# An antibody against uroporphyrin-III C-methyltransferase

The antibody Fv covered a surface of bacterial uroporphyrin-III C-methyltransferase built mostly from loops and adjoining helices, where arginines and lysines lay among aromatic and aliphatic side chains.

Target sequence: MGTLSLKRAYVPPDPNDGIRLLIDRLWPRGVSRSEAAIDCWMKEIAPSVPLRKWFGHDPARFAEFSERYREELDENPEAVAQLCDMVRQHDVTLVYAARDPHINHARVLAEYLAEHECSPNATT

Starting antibody: VH: EVQLVQSGAEVKKPGSSVKVSCKASGYTFGVYLISWVRQAPGQGLEWMGVIIPLFGNTNYAQKFQGRVTITADESTSTAYMELSSLRSEDTAVYYCAREDYDGDEYETYWGQGTLVTVSS VL: NFMLTQPHSVSESPGKTVTISCTRSSGSSGFQDAQWYQQRPGSAPTTVIYEGELTPSGVPDRFSGSIDSSSNSASLTISGLKTEDEADYYCQSEDSDSGYWVFGGGTKLTVL

Co-folded model of the target and the binder:
């Protein structure tokens, strides 16, 4: 059973990150593959485009965004199962580009994984 | 509103350097990328490099590696592009552009451009 | 690294539809980050398409974008052409291997 951590794509990689999973639909702008050190790009786990655009990182919408993104994850059991297996077996860092480290989909995903007994800690 | 205001036009001699400024307002400067793009007369857009002001990380196009330096001063919300060893083919309009790096918005905002003329 | 290839120029009559292609020479990831910029003479570029097919607020619905992964290409389609659409159009994508922006060579649209 590994640890689950969150890290912005622009913070330098650390050997203690374990497996680095990019959970965004788009590659982090301005960062080369060698600098990002991404082990797996899991585009399929990201929020849908309509949901992300509706959310627009608006703090007032985050509670509803969290509910709707969880519904999307419920309907994506293959991607969730793959991610869950990795978190159970390895130290994993979820990598994301979003500007706000507290109001983003990576936080919701980490909580979701903990709720489904995939990790011992949902957030940092 | 988001604004990027660049320094004025410059005339330079071959072999010298130029430093163009780009002052940002209307948003949190450090958390967006600033790219530099140039356009020679009658030509297309050419990317020069990018800075992530919060972290100071830069990435330069191979063509400009060793000649370009991009910096940012968060206290003044200003990015700078310095190009050294100028040649006549460096004559161009130089743009700064703020871009959204998570694909969230259409917010690539462009400065007004700075004409740099390199002539003997 | 890859290159983006656009036709040098296209022309069409007012009220008609034009499609401008942008073909990526290679790439290991999707073209979903594709952007399109409009540049009128003497002006800075402005975004008309982002994320391959989305339109910014204020851009008319007659502008649309699409991605064809099988041909590694993006397209900008402008329907109901107006004379104000006459401009240069650039596609752009980021090369994830290098982190570089790559611009297409630009397409001059003439509305006759």
């Amino acid at each position: 059973m590994g640890t689950l951590s969150l890290k912005r794509a622009y913070v330098p990689p650390d050997p203690n990150d374990g497996i680095r999973l990019l959970i965004d639909r788009l590659w982090p702008r301005g960062v080369s593959r060698s600098e990002a050190a991404i082990d797996c790009w899991m585009k399929e786990i990201a929020p849908s485009v309509p949901l992300r655009k509706w959310f627009g990182h608006d703090p007032a919408r985050f509670a509803e965004f969290s509910e709707r993104y969880r519904e999307e994850l419920d309907e994506n059991p293959e991607a969730v199962a793959q991610l869950c297996d990795m978190v159970r077996q390895h130290d994993v860092t979820l990598v994301y580009a979003a500007r706000d480290p507290h109001i983003n989909h990576a936080r919701v995903l980490a909580e979701y994984l903990a709720e489904h007994e995939c990790s011992p800690n949902a957030t940092t | 509103e988001v604004q990027l205001v660049q320094s004025g036009a410059e005339v330079k001699k071959p072999g010298s350097s130029v430093k163009v400024s780009c002052k940002a307002s209307g948003y949190t400067f450090g958390v967006y990328l600033i790219s530099w793009v140039r356009q020679a007369p009658g030509q297309g857009l050419e990317w020069m490099g990018v800075i992530i002001p919060l972290f100071g990380n830069t990435n330069y196009a191979q063509k400009f590696q060793g000649r370009v330096t991009i910096t940012a001063d968060e206290s003044t919300s200003t990015a700078y592009m310095e190009l050294s060893s100028l040649r006549s083919e460096d004559t161009a309009v130089y743009y700064c552009a703020r871009e959204d790096y998570d694909g969230d918005e259409y917010e690539t905002y462009w400065g007004q451009g700075t004409l740099v003329t390199v002539s003997s | 690294n890859f290159m983006l290839t656009q036709p040098h120029s296209v022309s069409e009559s007012p009220g008609k539809t034009v499609t401008i292609s942008c073909t990526r020479s290679s790439g290991s990831s999707g073209f979903q980050d594709a952007q399109w910029y409009q540049q009128r003479p003497g002006s800075a570029p402005t975004t008309v398409i982002y994320e391959g097919e989305l339109t910014p607020s204020g851009v008319p619905d007659r502008f649309s974008g699409s991605i064809d992964s099988s041909s590694n290409s993006a397209s900008l389609t402008i329907s109901g052409l107006k004379t104000e659409d006459e401009a240069d159009y650039y596609c752009q994508s980021e090369d994830s291997d290098s982190g570089y922006w790559v611009f297409g060579g630009g397409t001059k649209l003439t509305v006759l």

Every structure and outcome here reflects a prediction model's picture of the interface, and none was measured in a laboratory. Residues are numbered sequentially along each chain, without an antibody numbering scheme. Each design was made from, and compared with, the best one so far, called the template.

## Around target Arg99 and Trp27

The first design combined heavy-chain D104F with light-chain Q32G, and predicted binding was essentially unchanged. Heavy-chain Asp104 had formed a salt bridge with target Arg99 and a backbone hydrogen bond to target Lys53. Phenylalanine gave these up and lay against target Arg52 and His57, while the light-chain glycine only grazed target Arg25. New packing may have offset the lost polar contacts. The starting antibody remained the template.

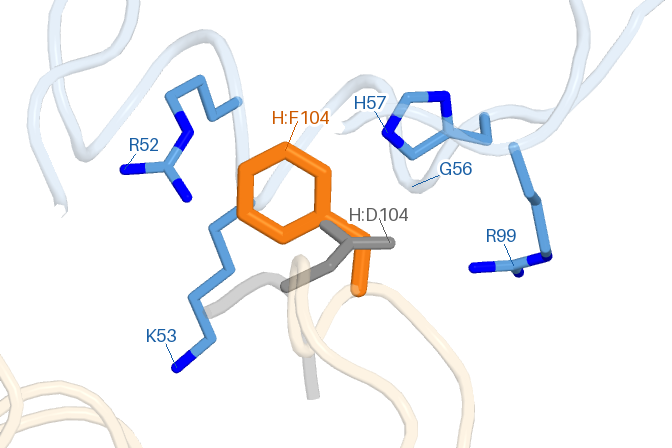
Heavy-chain D104F near target Arg52, Lys53, His57 and Arg99, with the old side chain gray, the new one orange and target residues blue. The close-ups each come from a single predicted structure, whose polar contacts are dashed; some don't hold up in repeat predictions, and the text doesn't count them.

Heavy-chain V31D with light-chain S96I greatly improved predicted binding. Valine had simply rested against target Arg99, whereas aspartate added a salt bridge. Isoleucine kept serine's contact with target Trp27 and its backbone pairing with target Arg33, and replaced a side-chain hydrogen bond to that arginine with packing. Arginine offers both a charged tip and a hydrocarbon stem, so either mutation could have helped. Both entered the template.

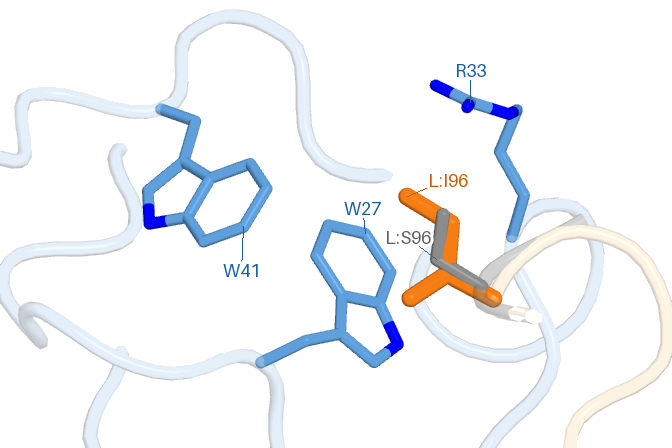
Light-chain S96I beside target Trp27, Arg33 and Trp41.

With heavy-chain L33D and light-chain E94M, the antibody was less likely to bind, by the model. Both original residues had leaned on target Arg29, the glutamate also pairing with its charge. The shorter aspartate scarcely reached it, and methionine settled against target Trp27 and Gly30 instead. A looser enclosure of the arginine may explain the decline.

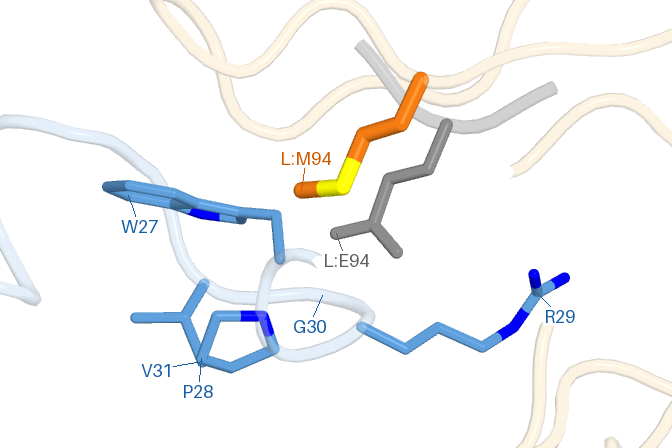
Light-chain E94M along the target loop from Trp27 to Val31.

Light-chain Q32M and I96W together reduced predicted binding. Methionine, like the glutamine before it, only brushed the target. Tryptophan retained isoleucine's contacts and also reached target Trp41, while light-chain Tyr50 lost its contact with target Lys53. These changes did not clearly explain the result.

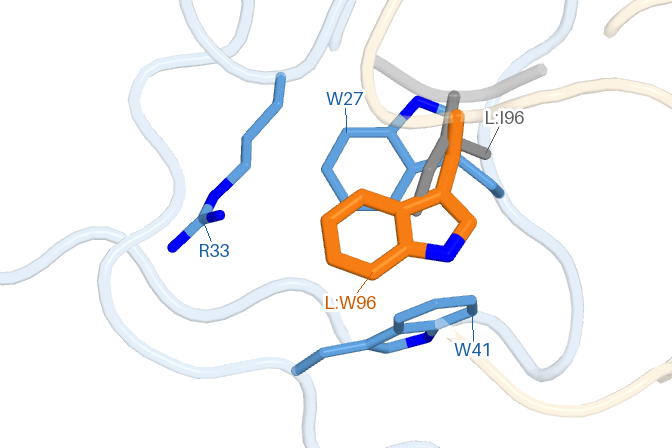
Light-chain I96W with target Trp27, Arg33 and Trp41.

## Target Arg29 and the heavy-chain CDR3 loop

Heavy-chain E105N and light-chain E94Q made the antibody more likely to bind, by the model. The glutamates surrendered salt bridges to target Arg99 and Arg29, respectively. Asparagine instead hydrogen-bonded to target Arg29 and made a backbone hydrogen bond to target Lys53, while glutamine merely skimmed target Trp27 and Pro28. Burying a charge means stripping away its water, so neutral amides may have been cheaper here, with heavy-chain Glu99 still balancing target Arg29. Both mutations were carried into the template.

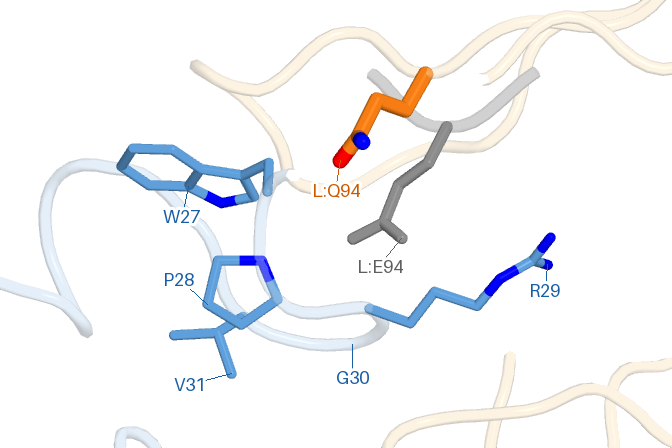
Light-chain E94Q near target Trp27, Pro28, Arg29 and Gly30.

Pairing heavy-chain E99D with D104Y reduced predicted binding. The shortened acid kept its salt bridge to target Arg29. Tyrosine spread across a patch including target Phe55, His57 and His105, but sacrificed the salt bridges that heavy-chain Asp104 made to target Arg52 and Lys53 in this template. Heavy-chain Asp31 also lost its bridge to target Arg99. The broader contact apparently did not repay the lost charge pairing.

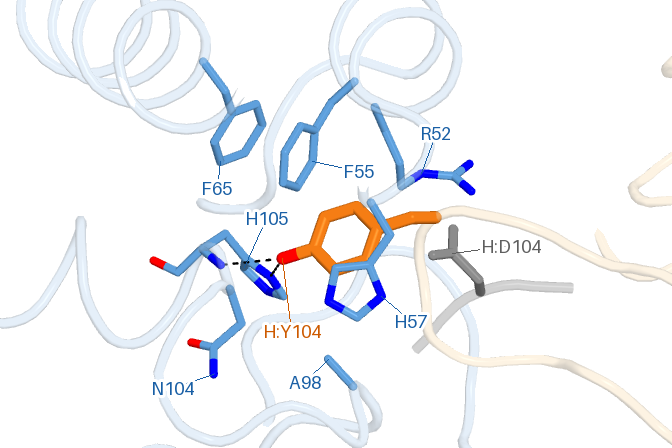
Heavy-chain D104Y among target Arg52, Phe55, His57 and His105, with the old binder overlaid on the new pose.

Predicted binding fell sharply with heavy-chain L33K and D102T. Leucine had packed against target Arg29, whereas lysine hydrogen-bonded to its backbone and touched target Tyr10. Threonine exchanged a salt bridge with target Arg99 for a backbone hydrogen bond to target His57. Adding a positive charge while removing a negative one probably suited this basic surface poorly.

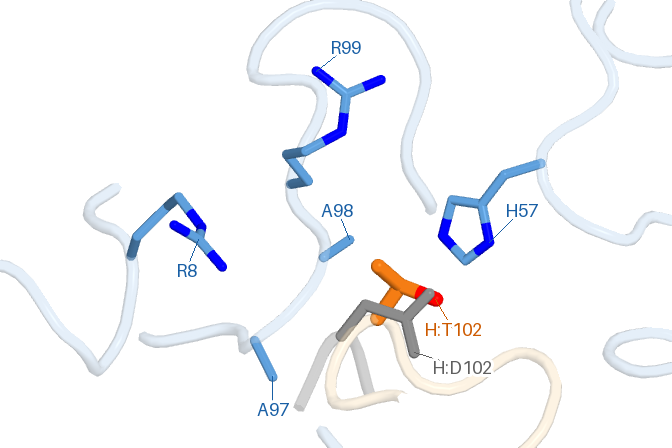
Heavy-chain D102T near target His57, Ala98 and Arg99.

The design carrying heavy-chain E99Y and D102L was far less likely to bind, by the model. Tyrosine still touched target Arg29, and leucine lay against target Ala98 and Arg99, but the salt bridges both acids had made were gone. Covering these arginines without matching their charge was a likely cost.

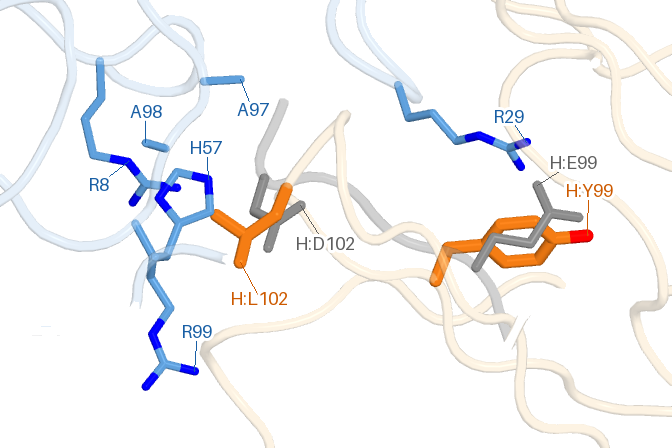
Heavy-chain D102L and E99Y with target Arg29, Ala98 and Arg99.

## The light-chain loops and target Arg52 and Lys53

Light-chain Q94E and I96S, which restored the starting light chain, reduced predicted binding. Glutamate recovered its salt bridge to target Arg29, while heavy-chain Asn105 lost its hydrogen bond there. Serine again hydrogen-bonded to target Arg33 in place of isoleucine's packing. The template's light-chain mutations therefore seemed useful as a pair, although their separate shares remained unknown.

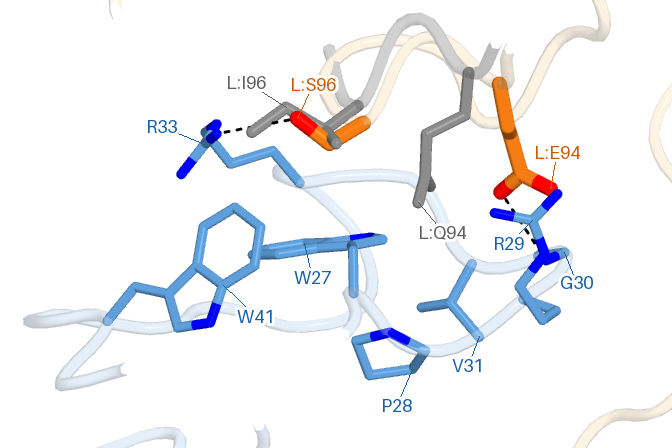
Light-chain I96S and Q94E beside target Trp27, Arg29, Gly30 and Arg33.

Heavy-chain N105L with light-chain D33P left predicted binding greatly reduced. Leucine lost asparagine's hydrogen bonds to target Arg29 and Lys53 and found no lasting partner. Proline sat more closely against target Leu26 than aspartate had. The missing polar bonds, or proline's restriction of the loop backbone, could have been responsible.

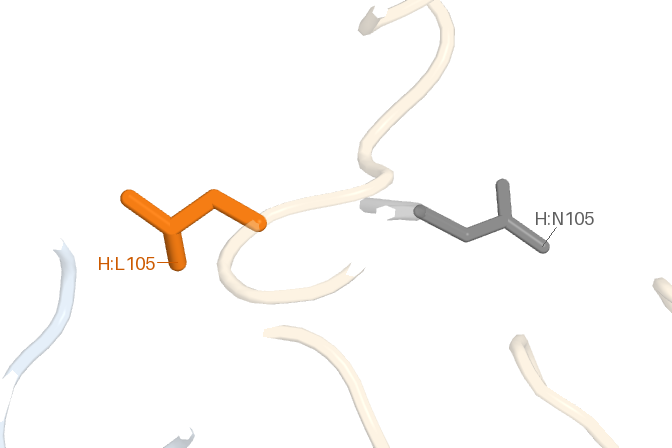
Heavy-chain N105L, with the old binder overlaid on the new pose and no target residue near enough to draw.

Combining heavy-chain N105G and light-chain S29I made binding much less likely, by the model. Glycine made only glancing contact with target Arg52, and asparagine's hydrogen bonds disappeared. Isoleucine lost serine's backbone hydrogen bond to target Lys43. Heavy-chain Asp104 also lost its salt bridges to target Arg52 and Lys53, suggesting that a flexible glycine next door may have unsettled the loop.

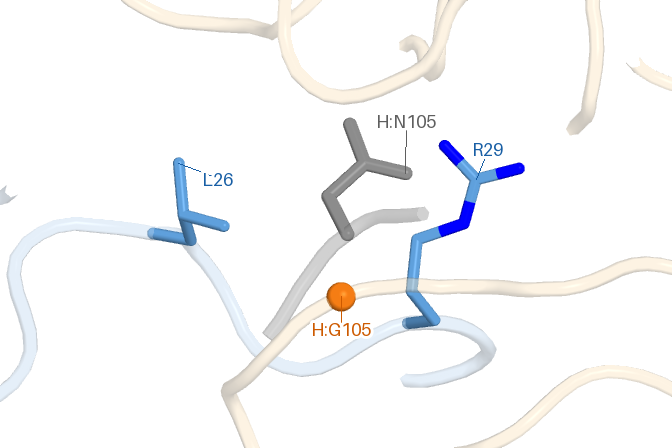
Heavy-chain N105G near target Leu26 and Arg29.

For light-chain Q32W and D97S, predicted binding was reduced. Glutamine had rested on target Arg25, but the larger tryptophan made no consistent contact. Serine barely reached target Arg33, with which aspartate had formed a salt bridge. Either loss could have mattered, as could the accompanying loss of heavy-chain Asn105's hydrogen bonds.

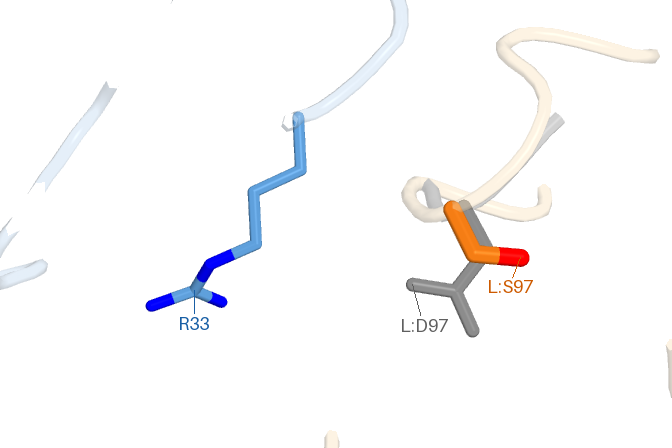
Light-chain D97S beside target Arg33.

Heavy-chain L33I and D104G gave a design less likely to bind, by the model. Isoleucine preserved leucine's packing against target Arg29, but glycine could not replace aspartate's salt bridges to target Arg52 and Lys53. The missing acid was a plausible cause, though it was not tested alone, and heavy-chain Tyr101 also lost backbone hydrogen bonds to target Arg8 and Tyr10.

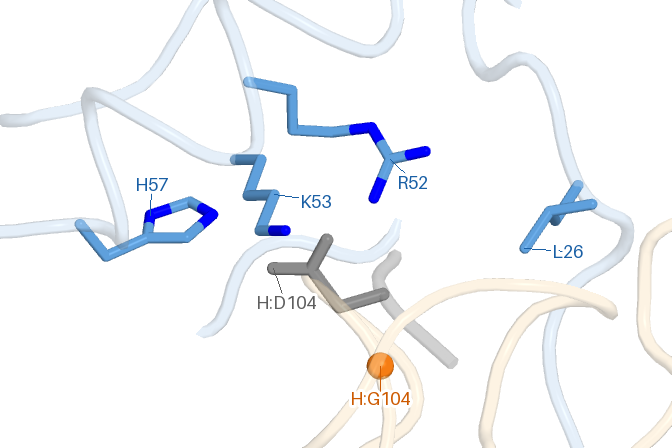
Heavy-chain D104G with target Leu26, Arg52, Lys53 and His57.

Light-chain S29D and E51R sharply reduced predicted binding. Aspartate did not keep serine's backbone hydrogen bond to target Lys43. Arginine still lay against target Leu26, but put a positive charge where glutamate had paired with target Arg52 and Lys53, probably turning attraction into repulsion.

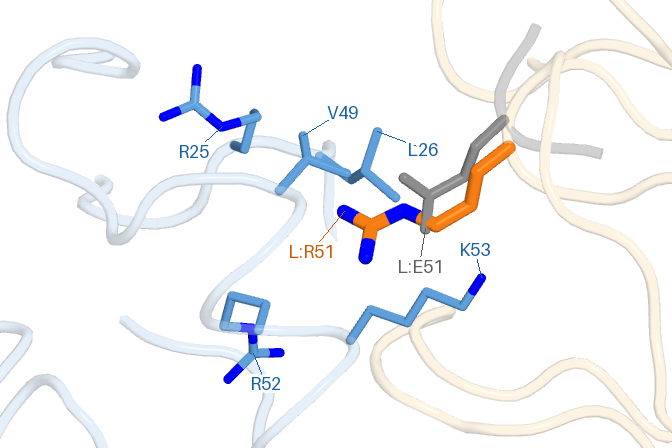
Light-chain E51R near target Arg25, Leu26, Arg52 and Lys53.

## The whole interface

The best design was the fifth, carrying heavy-chain V31D and E105N with light-chain E94Q and S96I. Its predicted binding was greatly improved over the start, and its interface was modelled with confidence.

Its sequence: VH: EVQLVQSGAEVKKPGSSVKVSCKASGYTFGDYLISWVRQAPGQGLEWMGVIIPLFGNTNYAQKFQGRVTITADESTSTAYMELSSLRSEDTAVYYCAREDYDGDNYETYWGQGTLVTVSS VL: NFMLTQPHSVSESPGKTVTISCTRSSGSSGFQDAQWYQQRPGSAPTTVIYEGELTPSGVPDRFSGSIDSSSNSASLTISGLKTEDEADYYCQSQDIDSGYWVFGGGTKLTVL

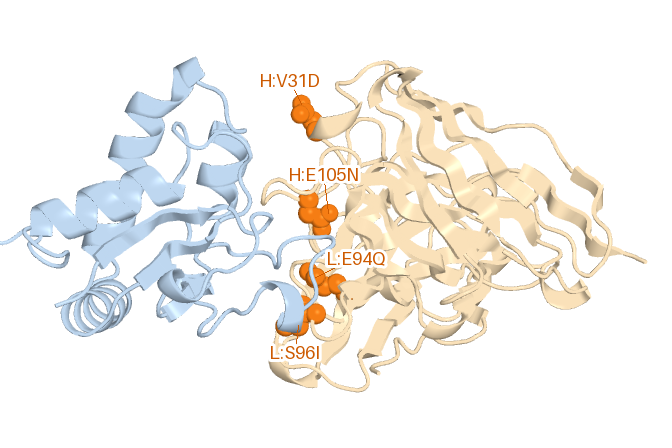
The final complex, with the target pale blue, the binder pale orange and side chains that differ from the start as orange spheres.

Because mutations came in pairs, preferences at single positions remained inferences. The predictions favored acids facing the target's basic residues: heavy-chain Asp31 and Asp102 at target Arg99, heavy-chain Glu99 at target Arg29, and light-chain Asp97 at target Arg33. Light-chain Glu51 and heavy-chain Asp104 served target Arg52 and Lys53, although the aspartate had seemed replaceable before it made those bridges.

Elsewhere, they favored neutral amides at heavy-chain 105 and light-chain 94, and a small serine at light-chain 29. Medium-sized hydrophobic side chains suited heavy-chain 33, against target Arg29, and light-chain 96, against target Trp27 and Arg33. Heavy-chain Ile52, Phe55 and Tyr101 covered target Tyr10 but were never varied.

The predictions argued against adding positive charge, removing the hydrogen bonds of heavy-chain Asn105, or trading the final design's salt bridges for bulk.